# Swapping side chains on a nanobody against a bacterial cupin

The target was a bacterial cupin domain-containing protein: MKNQEVKKKGRRKASRTIQIDNENVRVTSWLFEPNTETGWHKHVYNYIVVPQSEGTLSIENKETKVLHHLKMGKSYYRELGVEHNVINKNDYSFSFIEIELK

The starting binder was a 125-residue nanobody (VHH): QVQLVESGGGSVQAGGSLRLSCAASGNLSRFLLMGWFRQGPGKEREGVASIFIFDGDEYYTDSVKGRFTISQDNAKNTIYLQMNSLKPEDTAMYFCAGVLKNVPPYRFNEKFPYWGRGTQVTVSS

A model of the two together, with the target as the first chain:
Amino acid sequence: MKNQEVKKKGRRKASRTIQIDNENVRVTSWLFEPNTETGWHKHVYNYIVVPQSEGTLSIENKETKVLHHLKMGKSYYRELGVEHNVINKNDYSFSFIEIELK
Amino acid sequence: QVQLVESGGGSVQAGGSLRLSCAASGNLSRFLLMGWFRQGPGKEREGVASIFIFDGDEYYTDSVKGRFTISQDNAKNTIYLQMNSLKPEDTAMYFCAGVLKNVPPYRFNEKFPYWGRGTQVTVSS
């Protein structure tokens, strides 16, 4: 007998609003209501994240799951190629600005 | 101040079952994540099972999948570990641990700030 994968009903998507998109940058506002996610995606640009609130997000990639605590205004940088799903597993909303560098 | 108190450990024959409890001193909703860890004789502490308190998602280490079940009772501010089909290699001190919501930046798995005292589980062949 096999271990059947029981698929969860799809999680709702976080709100995504593009604020700027030109030949140099794309700036996207993300708002995560409780139990929402980005969905699986791969970053094709280097990017900066600027948290707009404090919170702990769950990040899933193909091998691991990690918690990433984000502090309001404490920016961080990531190189292209990151492939993951970002999930708000909290009972509070969380937001950040994502700045992709083309 | 957060206190976690484990109970339900003991000695059991291989193939038997035990249920561990971890009572928190406050509401479980204070936690983002709670879990069970174990440390066998001469071994490093390892994660066993965890549960996200808000959405109920459960995670298990491979060696216990299908045999152990983590659960929560928010009314009693308690999480449980139901351990079935116990094996001698499950013998260990079992610890309850938790991560609070809005925890300052630090590496996951290296700093669970809240731990219980542990409860011994011994499985004889």

Residues are numbered sequentially along each chain, not by an antibody scheme. Every structure and outcome here was computed, and none was confirmed by experiment.

The starting site combined a target strand, running through Lys65, Leu67 and His69, with a loop from Lys89 to Tyr92. The binder's Leu32 (CDR1) and Phe52 (CDR2) lay against Leu67 and Lys89, while its Asp55 and Asp57 formed salt bridges with the target's Arg11 and Lys89. CDR3 reached His69, Asp91 and Tyr92. Each design was built on the incumbent, the best design up to that point, and compared with it.

## Design 1: Pro105 to Arg

Swapping Pro105 to Arg in CDR3 left a weaker predicted binder. Proline had rested against the target's His69, whereas the variant had no reliable pose. Losing proline's backbone restraint may have loosened the loop. The starting design remained the incumbent.

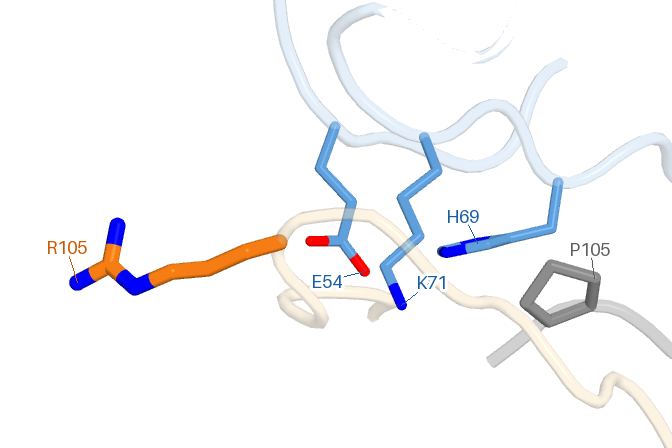
Pro105 to Arg, overlaid on the earlier pose near target Glu54, His69 and Lys71, with the old side chain gray, the new one orange and target residues blue. Only one of the repeated predictions is pictured each time, with dashes for its possible hydrogen bonds; the text counts only contacts that most of the models share.

## Design 2: Phe52 to Asp

Relative to the incumbent, Phe52 to Asp in CDR2 made a far poorer predicted binder. The ring had covered the target's Leu67 and Lys89, and without it no convincing complex emerged. Aspartate could in principle pair with lysine, but it probably could not replace the nonpolar surface against leucine. The swap was dropped.

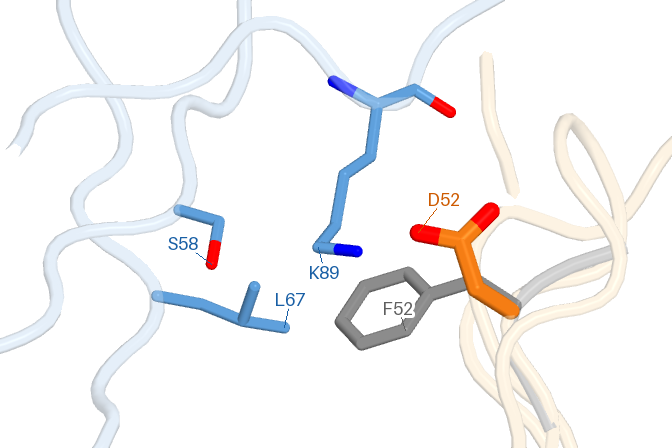
Phe52 to Asp, overlaid on the earlier pose near target Ser58, Leu67 and Lys89.

## Design 3: Asp55 to Tyr

Asp55 to Tyr, also in CDR2, was predicted to reduce affinity sharply. Aspartate had paired with the target's Arg11 and Lys89, and the variant could not be placed with confidence. Lost charge, added bulk or both could have been responsible. Asp55 stayed.

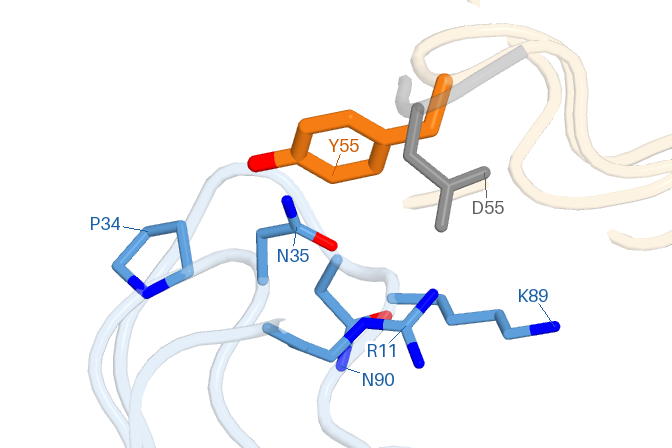
Asp55 to Tyr, with target Arg11, Pro34, Asn35, Lys89 and Asn90.

## Design 4: Asp55 to Thr and Pro105 to Arg

Swapping Asp55 to Thr together with Pro105 to Arg gave a stronger predicted binder. Thr55 gave up the salt bridges, but packed against the target's Asn35 and Lys89 and made a backbone hydrogen bond to Lys8. Arg105 only grazed Leu67, His68 and His69.

The pose also shifted. The binder's Glu58 paired backbones with the target's Val6, and its Tyr59 met Gln4, although its Asp57 came near the like-charged Glu5. Charge at position 55 was thus dispensable here, suggesting that tyrosine's bulk had been a problem. Arg105 had hurt alone and Thr55 was not tested alone, so the gain belonged to the pair. This became the incumbent.

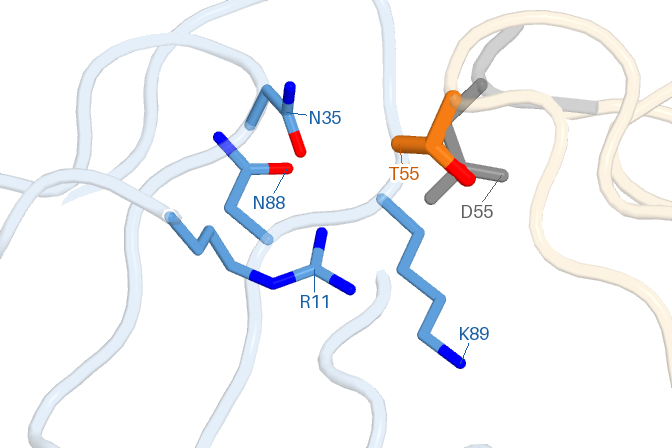
Asp55 to Thr, with target Arg11, Asn35, Asn88 and Lys89.

## Design 5: Phe52 to Ile and Phe54 to Asp

Phe52 to Ile with Phe54 to Asp made a much poorer binder in the prediction. These CDR2 rings had covered the target's Leu67 and Lys89 (Phe52) and Pro34, Asn90 and Asp91 (Phe54). No dependable pose remained. Isoleucine offered less surface, and Asp54 may have repelled Asp91, but the effects could not be separated. Both swaps were dropped.

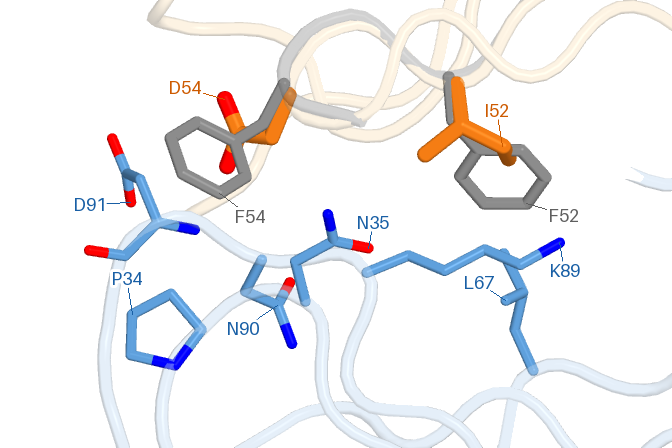
Phe52 to Ile and Phe54 to Asp, overlaid on the earlier pose near target Pro34, Asn35, Leu67, Lys89, Asn90 and Asp91.

## Design 6: Tyr106 to Leu

Tyr106 to Leu in CDR3 was predicted to be affinity-neutral. Both residues packed against the target's Leu67 and hydrogen-bonded to it backbone to backbone, so an aromatic ring seemed unnecessary. The binder's Val103 gained a backbone hydrogen bond to the target's Thr56, to no evident benefit. The incumbent stood.

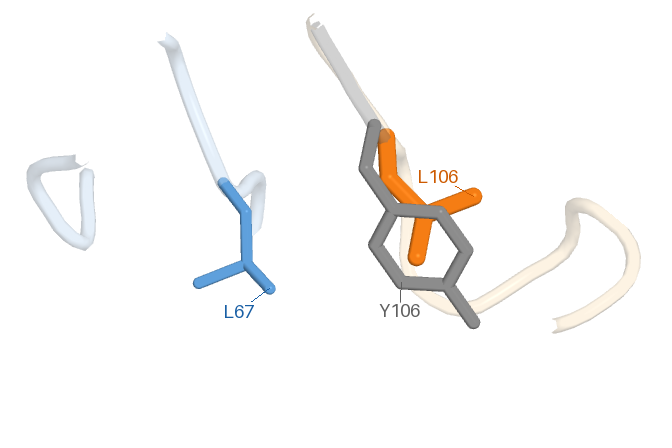
Tyr106 to Leu, with target Leu67.

## Design 7: Phe54 to Lys

Swapping Phe54 to Lys left a far weaker predicted binder. The ring's packing on the target's Pro34, Asn90 and Asp91 gave way to an uncertain pose. A positive charge might seem to suit Asp91, but a flexible chain was probably a poor substitute for a broad, flat face. Phe54 stayed.

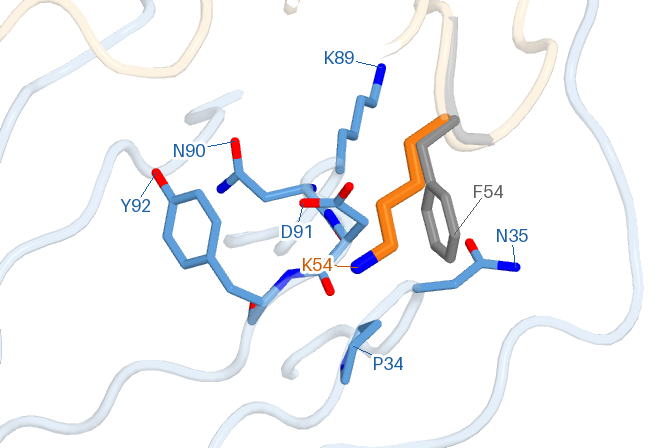
Phe54 to Lys, overlaid on the earlier pose near target Pro34, Asn35 and Lys89 through Tyr92.

## Design 8: Phe54 to Arg

Against the same incumbent, Phe54 to Arg made a much poorer predicted binder. Again no reliable complex formed. Arginine has a flat tip, but that tip is charged and apparently could not reproduce the ring's fit against the target's loops. It was discarded.

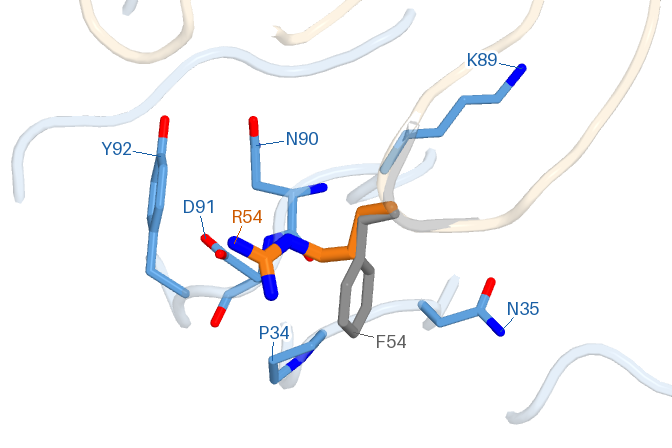
Phe54 to Arg, overlaid on the earlier pose near target Pro34, Asn35 and Lys89 through Tyr92.

## Design 9: Arg107 to Tyr

Arg107 to Tyr in CDR3 left computed affinity about the same. Either side chain lay against the target's Val66, suggesting that this contact needed some nonpolar surface but no charge. The binder's framework residue Phe37 also picked up the target's Met1. Arg107 was retained.

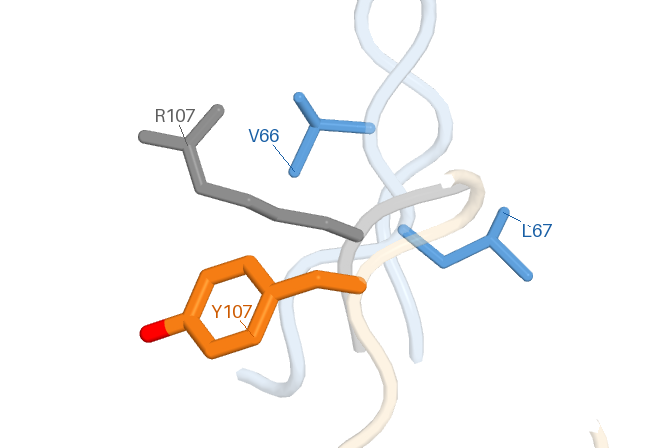
Arg107 to Tyr, with target Val66 and Leu67.

## Design 10: Ser50 to Gly

Swapping Ser50 to Gly in CDR2 left an equally good predicted binder. Serine had only brushed the target's Met1, and glycine made no consistent contact. The binder's Tyr59 lost hydrogen bonds to the target's Glu60 and Lys89 and its packing on Lys65, so those contacts seemed to contribute little. The incumbent was unchanged.

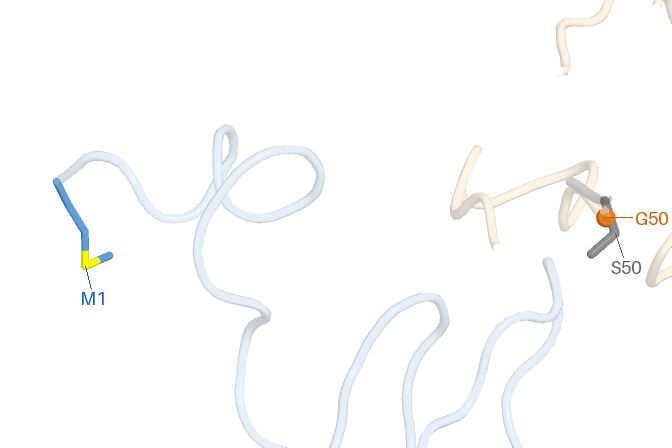
Ser50 to Gly, with target Met1.

## Design 11: Lys101 to Arg

Relative to the incumbent, Lys101 to Arg in CDR3 made a far better predicted binder. Arginine kept lysine's salt bridge with the target's Asp91 and added a backbone hydrogen bond to Thr56. The binder's Leu32 regained its packing on the target's Lys89, while its Phe54 lost Pro34 and its Tyr59 lost the bond to Glu60.

Arginine's guanidinium group can donate hydrogen bonds in several directions, which may have held Asp91 more securely and settled the neighboring loops. This design became the incumbent.

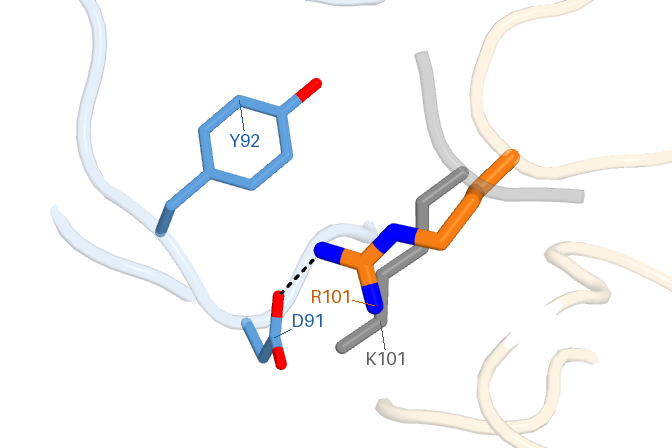
Lys101 to Arg, with target Asp91 and Tyr92.

## Design 12: Phe108 to Ile

Phe108 to Ile in CDR3 was predicted to cause a large loss of affinity. Isoleucine preserved the backbone hydrogen bond and packing with the target's Lys65, and even touched Leu67, but the binder's Leu32 lost Lys89. These modest differences did not explain so large a drop, although the ring may have filled space that branched isoleucine could not. Phe108 stayed.

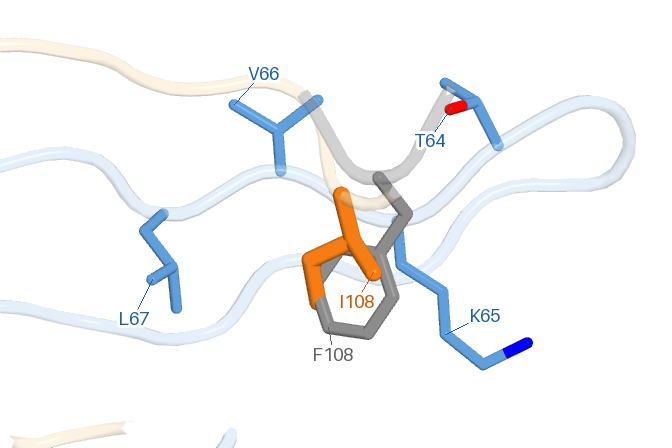
Phe108 to Ile, with target Thr64, Lys65, Val66 and Leu67.

## Design 13: Tyr106 to Phe

Swapping Tyr106 to Phe gave a stronger predicted binder. The packing and backbone bond with the target's Leu67 persisted. Elsewhere, the binder's Phe37 packed on the target's Met1, and its Phe108 formed a backbone hydrogen bond with that residue.

Removing the hydroxyl may have suited a nonpolar setting while preserving the ring's surface. Leucine, tried on an earlier incumbent, had lost both hydroxyl and ring and merely tied. Phe106 was carried forward.

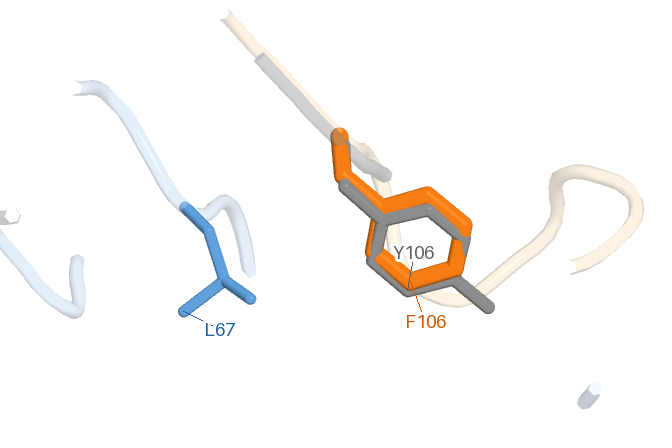
Tyr106 to Phe, with target Leu67.

## Design 14: Phe54 to Arg

On the new incumbent, Phe54 to Arg made a far poorer predicted binder. The ring had still been lying against the target's Asn90 and Asp91, and replacing it again left no trustworthy pose. Gains in CDR3 apparently could not compensate, and Phe54 was kept.

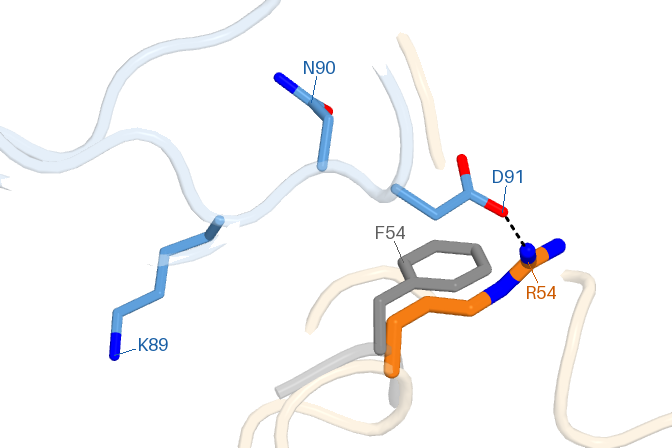
Phe54 to Arg, with target Lys89, Asn90 and Asp91.

## Design 15: Arg105 to Ile

Arg105 to Ile was an affinity-neutral change in the prediction. By now Arg105 rested against the target's Val66, and isoleucine did likewise, so the charge seemed unimportant. A new salt bridge between the binder's Asp57 and the target's Lys8 brought no clear gain. The incumbent stood.

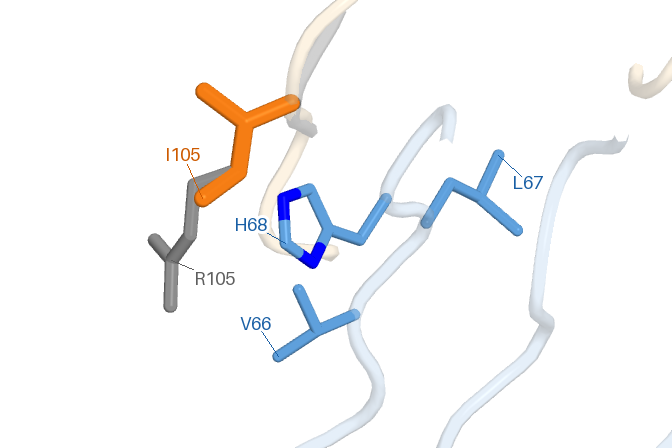
Arg105 to Ile, with target Val66, Leu67 and His68.

## Design 16: Tyr59 to Glu and Arg107 to Lys

Swapping Tyr59 to Glu and Arg107 to Lys left a binder predicted to be about as good. In CDR2, Tyr59 had packed on the target's Asn3, Glu5 and Lys65 and hydrogen-bonded to Lys89. Glutamate kept only Lys65, adding a salt bridge to it. Lys107 touched Val66 as arginine had, while the binder's Phe37 and Phe108 lost the target's Met1. The salt bridge may have offset these losses, but the swaps were not separated. Neither was kept.

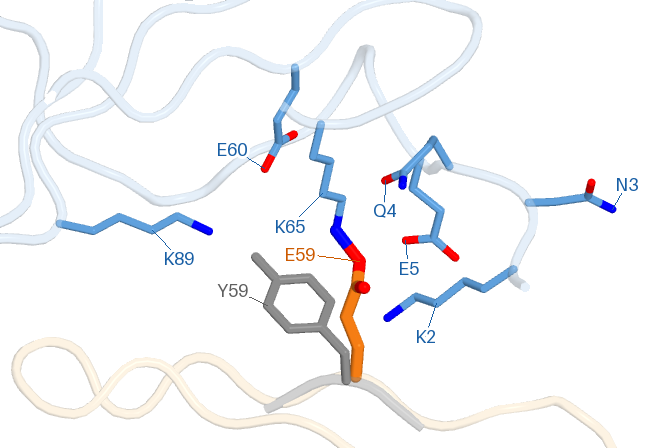
Tyr59 to Glu, with target Lys2, Asn3, Gln4, Glu5, Glu60, Lys65 and Lys89.

## The final design

Design 13 was the best overall, carrying Asp55 to Thr, Lys101 to Arg, Pro105 to Arg and Tyr106 to Phe. Its modelled interface was confident, and it was predicted to bind far better than the start.

Final sequence: QVQLVESGGGSVQAGGSLRLSCAASGNLSRFLLMGWFRQGPGKEREGVASIFIFTGDEYYTDSVKGRFTISQDNAKNTIYLQMNSLKPEDTAMYFCAGVLRNVPRFRFNEKFPYWGRGTQVTVSS

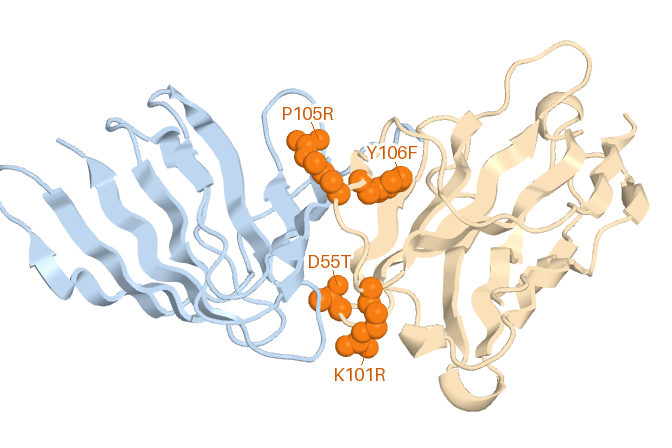
The final complex, with the target pale blue, the binder pale orange and the side chains that differ from the start as orange spheres.

## What this target wants from a binder

Along the target's strand from Lys65 to His69, the predictions favored backbone pairing with binder positions 104, 106 and 108, supported by nonpolar packing. Phenylalanine did best of the residues tried at 106, and at 108 it far outperformed isoleucine.

Around the target's loop from Lys89 to Asp91, they favored rings at binder positions 52 and 54, and arginine over lysine at 101 to meet Asp91. Small, neutral Thr55 suited this region, at least alongside Arg105. The binder's Leu32 and Asp57 also contacted Lys89 in the final model, but were never varied.

Binder positions 105 and 107, against the target's Val66, accepted charged or uncharged side chains in the shifted pose, and positions 50 and 59 also appeared tolerant. Contacts with the target's Met1 came and went without consistently tracking the outcome.

The predictions argued against tyrosine at 55, isoleucine at 108, and trading the ring at 52 or 54 for a charge, even where an opposite charge lay nearby on the target.